User: The target is a DUF1851 domain-containing protein from Micrococcales, possibly just one domain of it: MVEIADFEKIADVQPEVIDRFEGRIPDDIIELWRNYGYGTFGNGYFRVIDPVQYLDALGVEGLGKKTGDGVTVPVIATAMTDLITWEPNIGMANLRFRDEVVSGAGFEIKNVVAKLKRPRANSVVEAMNWAMYPEAVERYGVPEYGKSFTYVPLRSLGGPGTVETLKINETVTAMQLMIEMQGPIEH

The starting design is a 68-residue minibinder: SKEFMKEIAKKLMKIVDKAKKKGMSEEEIIDRIEILRPPDNFKLKDGKLTLILKDDDGNDNYYVLLQN

Computed backbone of the complex, before any changes:
């Protein structure tokens, strides 16, 4: 079982969410839900979120997939409004809405946690678009669990994509609007 | 450019229309679209919501997003 030393729990994952996905997705995600729940880790950067809430709000097409691609499961949102999903045939993917890019094939929860414990190599964290986060936190604080940083205006709307333009917004609403404005990140 | 501003306005008009169809109030619609652009880019007056975009020369250009 993966140990997450700095986890801050918000709520239990509903048994029906676990029942819906058990046997269909990697066991380490199920263990994350059972042993930790919804909450934050990585100094508030990673947020374990409700996959059903995100599926309902964003939809299969909003996640950049098509009906018939199999089960796509939102697992973690970041404080920079990225969404980490588990997807059949791909594994863990990072939907980087601010940059309109999908990255991070091969991401595993245990590997992220292991890298957070090490004093050096943060390659997984850098791939998760962490680099701006320390300065964002210094300027604006750590966003609450349901909130995260977005550029205002978006880069796709001509914004410079700098820490000075970040605002804290409701995460799901921000994702919905970025998808509506930019289109889904098809992959 | 002027074409780019028109495309932004067109996309925002679609977002506003969708929010109105979902039954959002004008205040809720403004709060929603402020996630995309700074609040000083919008003006609500006499039931008209207007987007204000500054061009390269510093001139304001106005686009009506919602009117009634």

Which part of the target are we looking at?

Model: The site combines a helical face, from Thr173 to Met181, with a loop bearing Val152, Pro153, Leu154, Ser156 and Leu157. Strand residues Thr150, Tyr151 and Asn169 complete it. Every structure and outcome here is computed, and none is measured.

User: In the first round, is binding better after K6E/I29V, or not?

Model: Better, by prediction, so this becomes the incumbent. The starting design has no reliable placement on the target. Neither Glu6, in the binder's first helix, nor Val29, in its second, makes a lasting target contact, so any benefit is presumably indirect and can't be assigned to either alone.

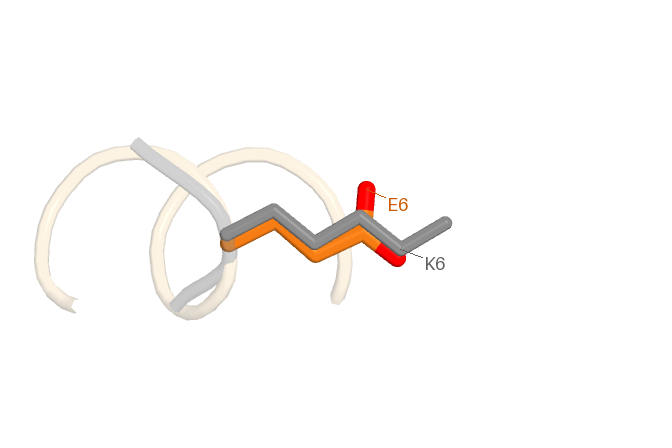
K6E, with no target residue near enough to draw; close-ups show old side chains in gray, new ones in orange and target residues in blue. The close-ups each come from a single predicted structure, whose polar contacts are dashed; the text follows the consensus of the predictions, so the two can differ.

User: If we swap in I15F, does the binder hold on any differently?

Model: Yes, its predicted hold weakens. Ile15, in the first helix, rests against the target's Leu177, Glu180 and Met181. With phenylalanine there is no dependable pose, perhaps because the ring is too bulky for that spot.

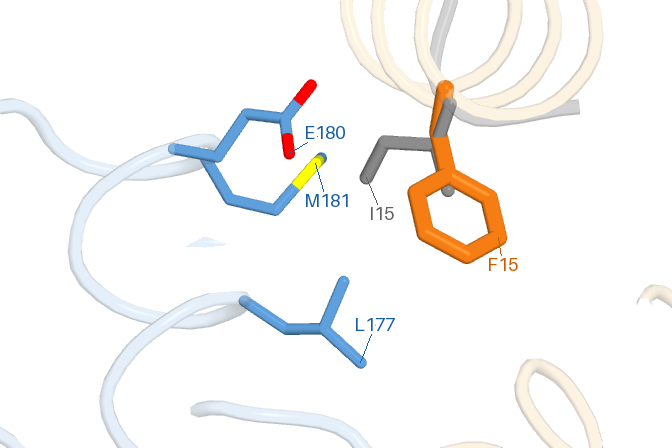
I15F laid onto the earlier pose, beside target Leu177, Glu180 and Met181.

User: Is K11H an improvement over the incumbent?

Model: No, it's a predicted step backward. Lys11, on the same helix, lies against the target's Met181, and the histidine variant can't be placed with confidence. A short ring may be a poor substitute for lysine's long, flexible chain.

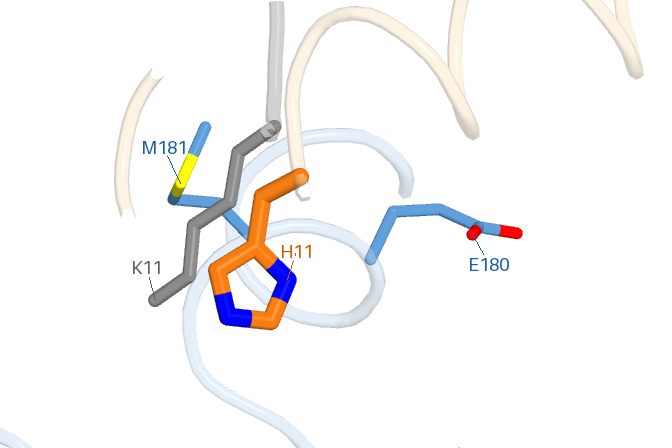
K11H with target Glu180 and Met181.

User: Does L36M disrupt association with the target?

Model: Yes, modelled association is badly disrupted. Leu36, in the second helix, nestles against the target's Leu154, Leu177 and Met181, and forms a backbone-to-backbone hydrogen bond with Leu154. Methionine is also hydrophobic, yet gives no reliable pose, suggesting that leucine's branched shape matters.

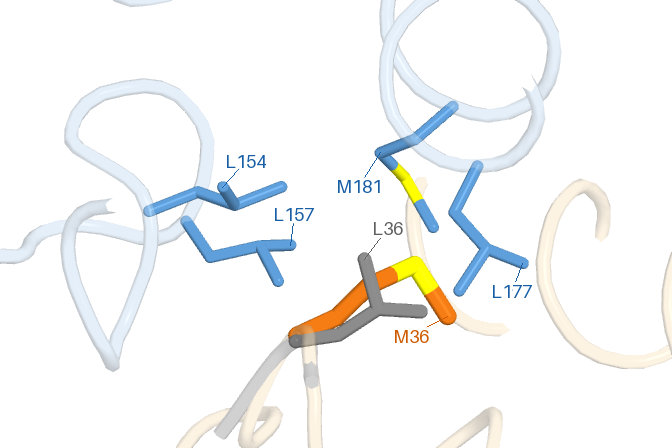
L36M among target Leu154, Leu157, Leu177 and Met181.

User: Does L12G/E34I compromise recognition?

Model: Yes, predicted recognition suffers severely, and the pose becomes uncertain. Leu12, in the first helix, only grazes the target's Met181, while Glu34, in the second, brushes Val152. Glycine could destabilize its helix, but the two effects can't be separated.

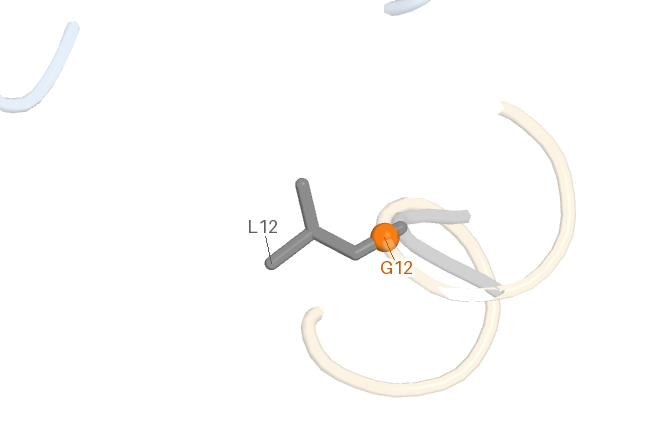
L12G laid onto the earlier pose, with no target residue near enough to draw.

User: Is binding better after L36S?

Model: No, it's predicted to be far worse, with no settled pose. Serine could in principle keep the backbone bond to the target's Leu154, but it is probably too small and polar to replace leucine's hydrophobic packing.

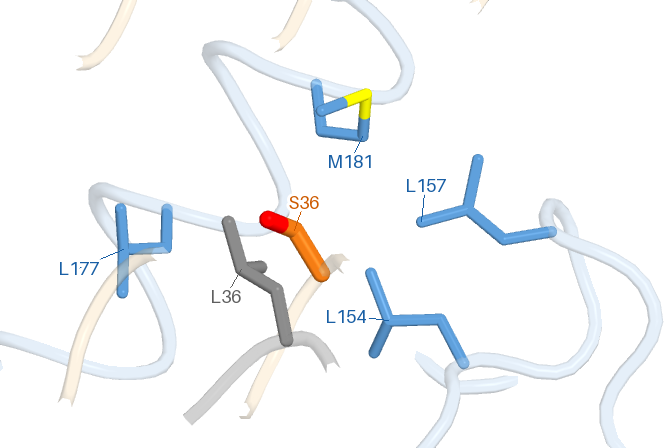
L36S among target Leu154, Leu157, Leu177 and Met181.

User: With L36F, does the binder hold on any differently?

Model: Yes, it loses much of its computed hold. A larger hydrophobic side chain yields no trustworthy pose either. I infer that the space between the target's Leu154, Leu177 and Met181 selects for shape as well as oiliness.

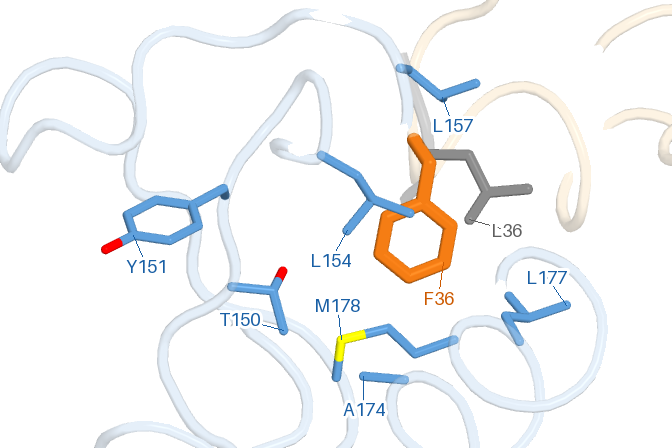
L36F with nearby target residues, including Tyr151, Leu154, Leu177 and Met178.

User: Is I33L an improvement over the incumbent?

Model: Yes, a large predicted improvement, and it becomes the new incumbent. Neither residue at this second-helix position touches the target consistently, so contacts don't explain the gain. Leucine generally suits helices better than isoleucine and may steady the binder's fold.

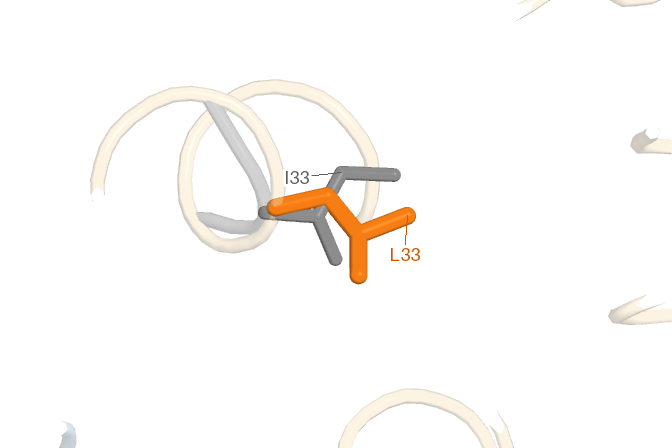
I33L, with no target residue near enough to draw.

User: Does N61E disrupt association?

Model: Yes, severely, according to the prediction. Asn61, in the binder's third strand, has no persistent target contact, yet glutamate leaves the placement unresolved. The contacts offer no explanation.

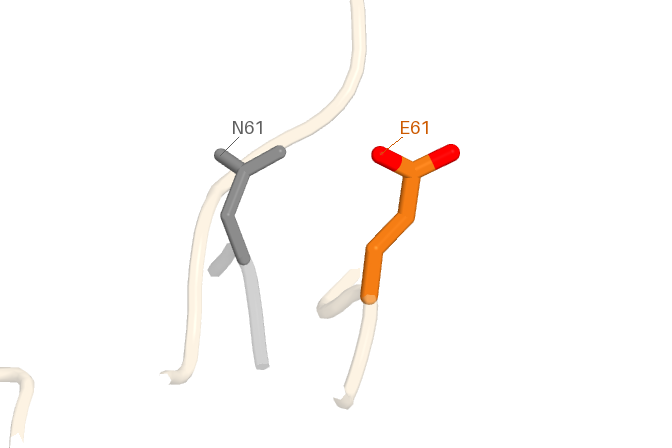
N61E laid onto the earlier pose, with no target residue near enough to draw.

User: Does D56E compromise recognition?

Model: No, predicted recognition is about the same, and the incumbent stays. This binder loop position keeps its negative charge and has no stable target contact either way, which may be why the extra length is tolerated.

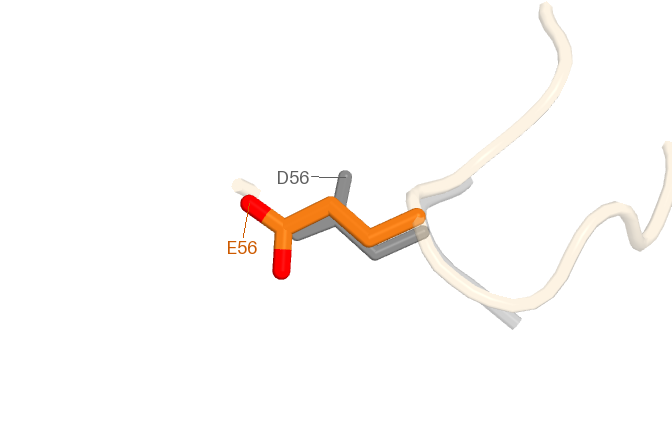
D56E, with no target residue near enough to draw.

User: Is binding better after I8V/L36N, or not?

Model: Not. It's expected to be much worse, with no convincing pose. Ile8, in the first helix, leans on the target's Leu157, and valine shortens its reach. Asparagine puts a polar group where Leu36 meets Leu154 and Met181. Earlier rounds make position 36 the likelier cause, though I8V isn't tested alone.

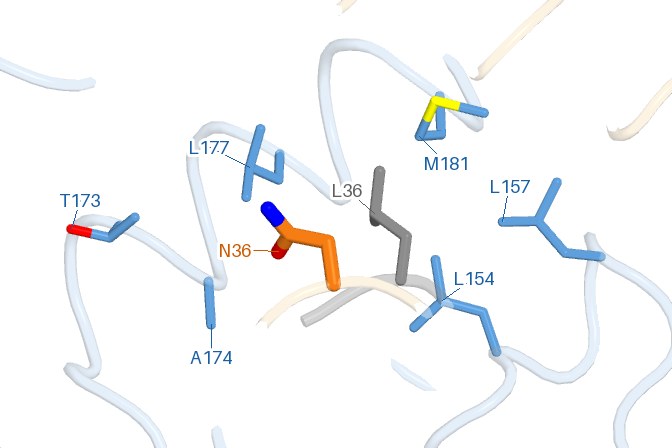
L36N laid onto the earlier pose, near target Leu154, Leu157, Leu177 and Met181.

User: If we swap in P39N, does the hold change?

Model: Yes, the modelled hold drops sharply, and the placement becomes doubtful. Pro39, in a binder loop, only skims the target's Lys167. That seems too little to explain the loss, so proline's rigidity may be what counts.

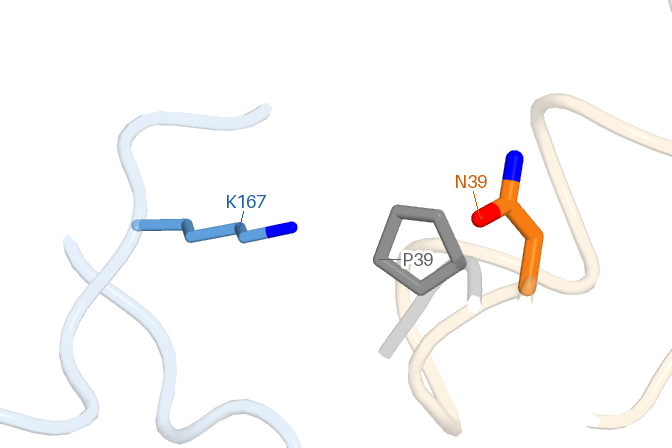
P39N near target Lys167.

User: Is K18N/R32F an improvement over the incumbent?

Model: No, the prediction marks it a step backward. In the first helix, Lys18's salt bridge to the target's Glu180 becomes a hydrogen bond from neutral asparagine. In the second, Phe32 keeps Arg32's contact with Leu177 and adds Thr173. Losing the charge pair may outweigh the added packing, but neither mutation is isolated.

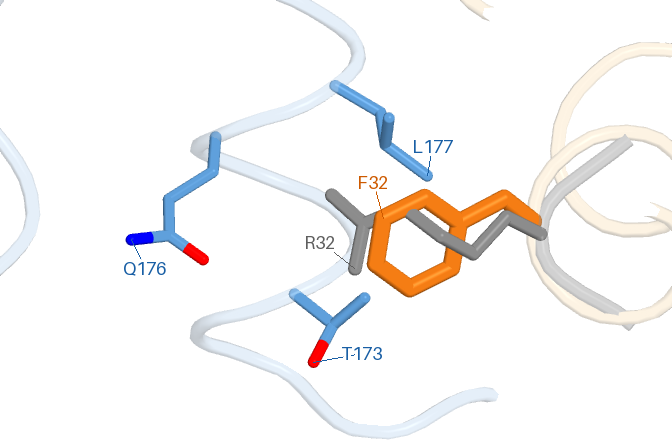
R32F with target Thr173, Gln176 and Leu177.

User: Does I8L/K18R disrupt association?

Model: Yes, computed association weakens. Leu8 still meets the target's Leu157, and Arg18 keeps the salt bridge to Glu180 while also packing against it. Elsewhere, however, the binder's Leu36 loses both its backbone bond and its packing with Leu154. The pair may shift the binder off that anchor.

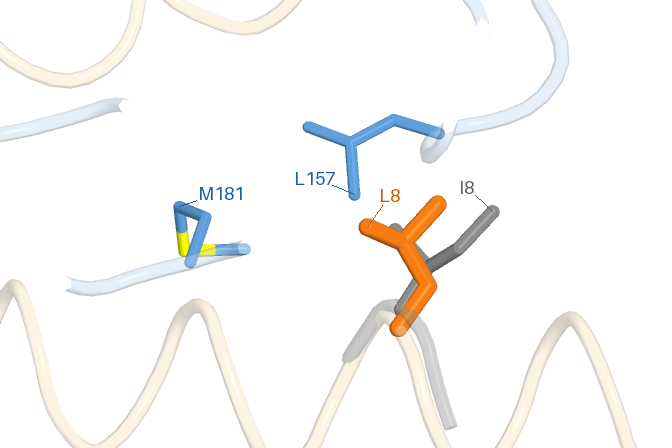
I8L with target Leu157 and Met181.

User: Does R37L compromise recognition?

Model: No, predicted recognition improves, making this the incumbent. Arg37, in the loop after the second helix, touches the target's Pro153 and Leu157 and hydrogen-bonds to Leu157's backbone. Leucine keeps only the packing against Leu157, and the binder's Phe4 also loses touch with Gly158. Despite those losses, a nonpolar side chain may suit this oily spot better than a charged one.

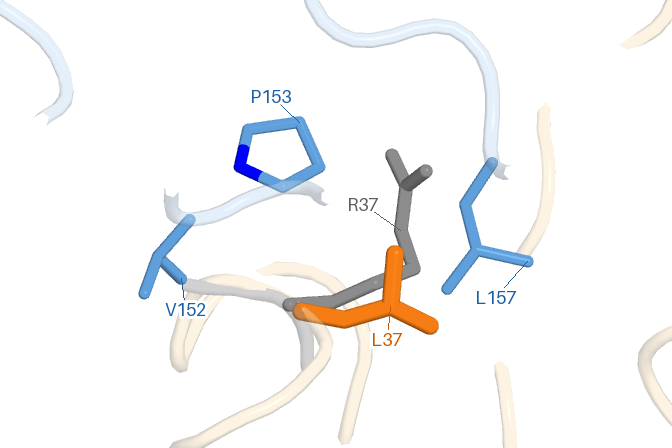
R37L with target Val152, Pro153 and Leu157.

User: Is binding better after I35T/P38Y?

Model: No, it's predicted to be far worse. Ile35, in the second helix, covers the target's Asn169, Thr173, Ala174 and Leu177, while threonine reaches only Asn169 and Leu177. Pro38, in the following loop, sits against Val152 and Pro153, while tyrosine retains only Pro153. Both lose packing, so either could be responsible.

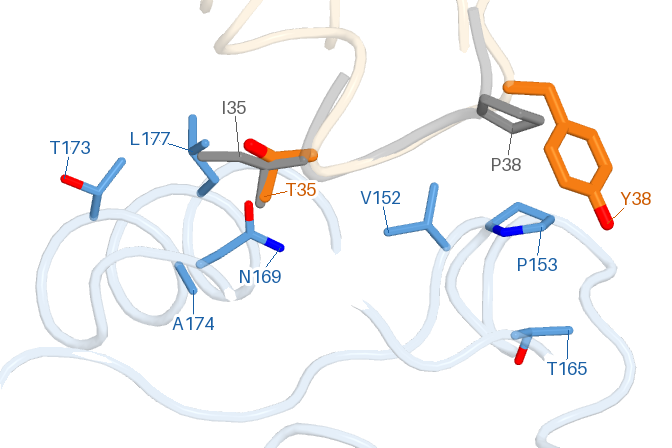
I35T/P38Y with target residues including Val152, Pro153, Asn169, Thr173, Ala174 and Leu177.

User: Which design comes out best overall?

Model: The one carrying K6E/I29V/I33L/R37L, with a confidently modelled interface and far better predicted binding than the start: SKEFMEEIAKKLMKIVDKAKKKGMSEEEVIDRLEILLPPDNFKLKDGKLTLILKDDDGNDNYYVLLQN

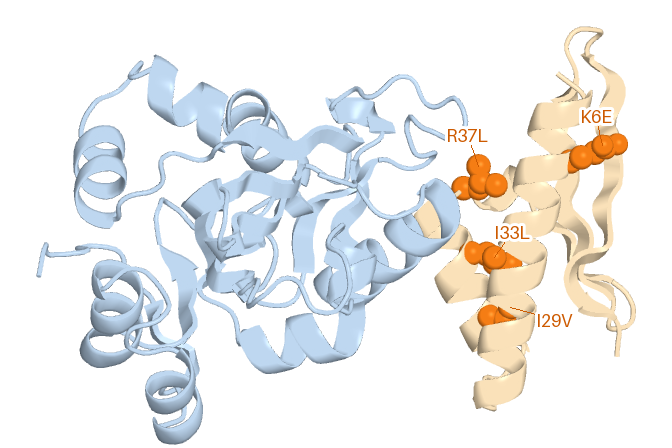
The final complex, with the target pale blue, the binder pale orange and side chains that differ from the start as orange spheres.

User: So what does this target want from a binder?

Model: The predictions favor closely fitted hydrophobic side chains. The binder's Leu36 is central, packing against the target's Leu154, Leu177 and Met181 and bonding to Leu154's backbone. Methionine, serine and phenylalanine all fare far worse there.

Along the target's helix, the modelled interface uses Ile15, Ile35, Leu12 and the long chains of Lys11 and Arg32. Lys11 also hydrogen-bonds to Met181's backbone, and Lys18 supplies a positive charge opposite Glu180. On the target's loop, Leu157 takes nonpolar partners in Phe4, Ile8 and Leu37, while Val152 and Pro153 meet the binder's compact Pro38.

The predictions argue against phenylalanine at binder position 15, histidine at 11 and, less certainly, changing Ile35 or Pro38. They also favor keeping Pro39 and Asn61 and choosing leucine at 33, so residues with little or no target contact deserve care too.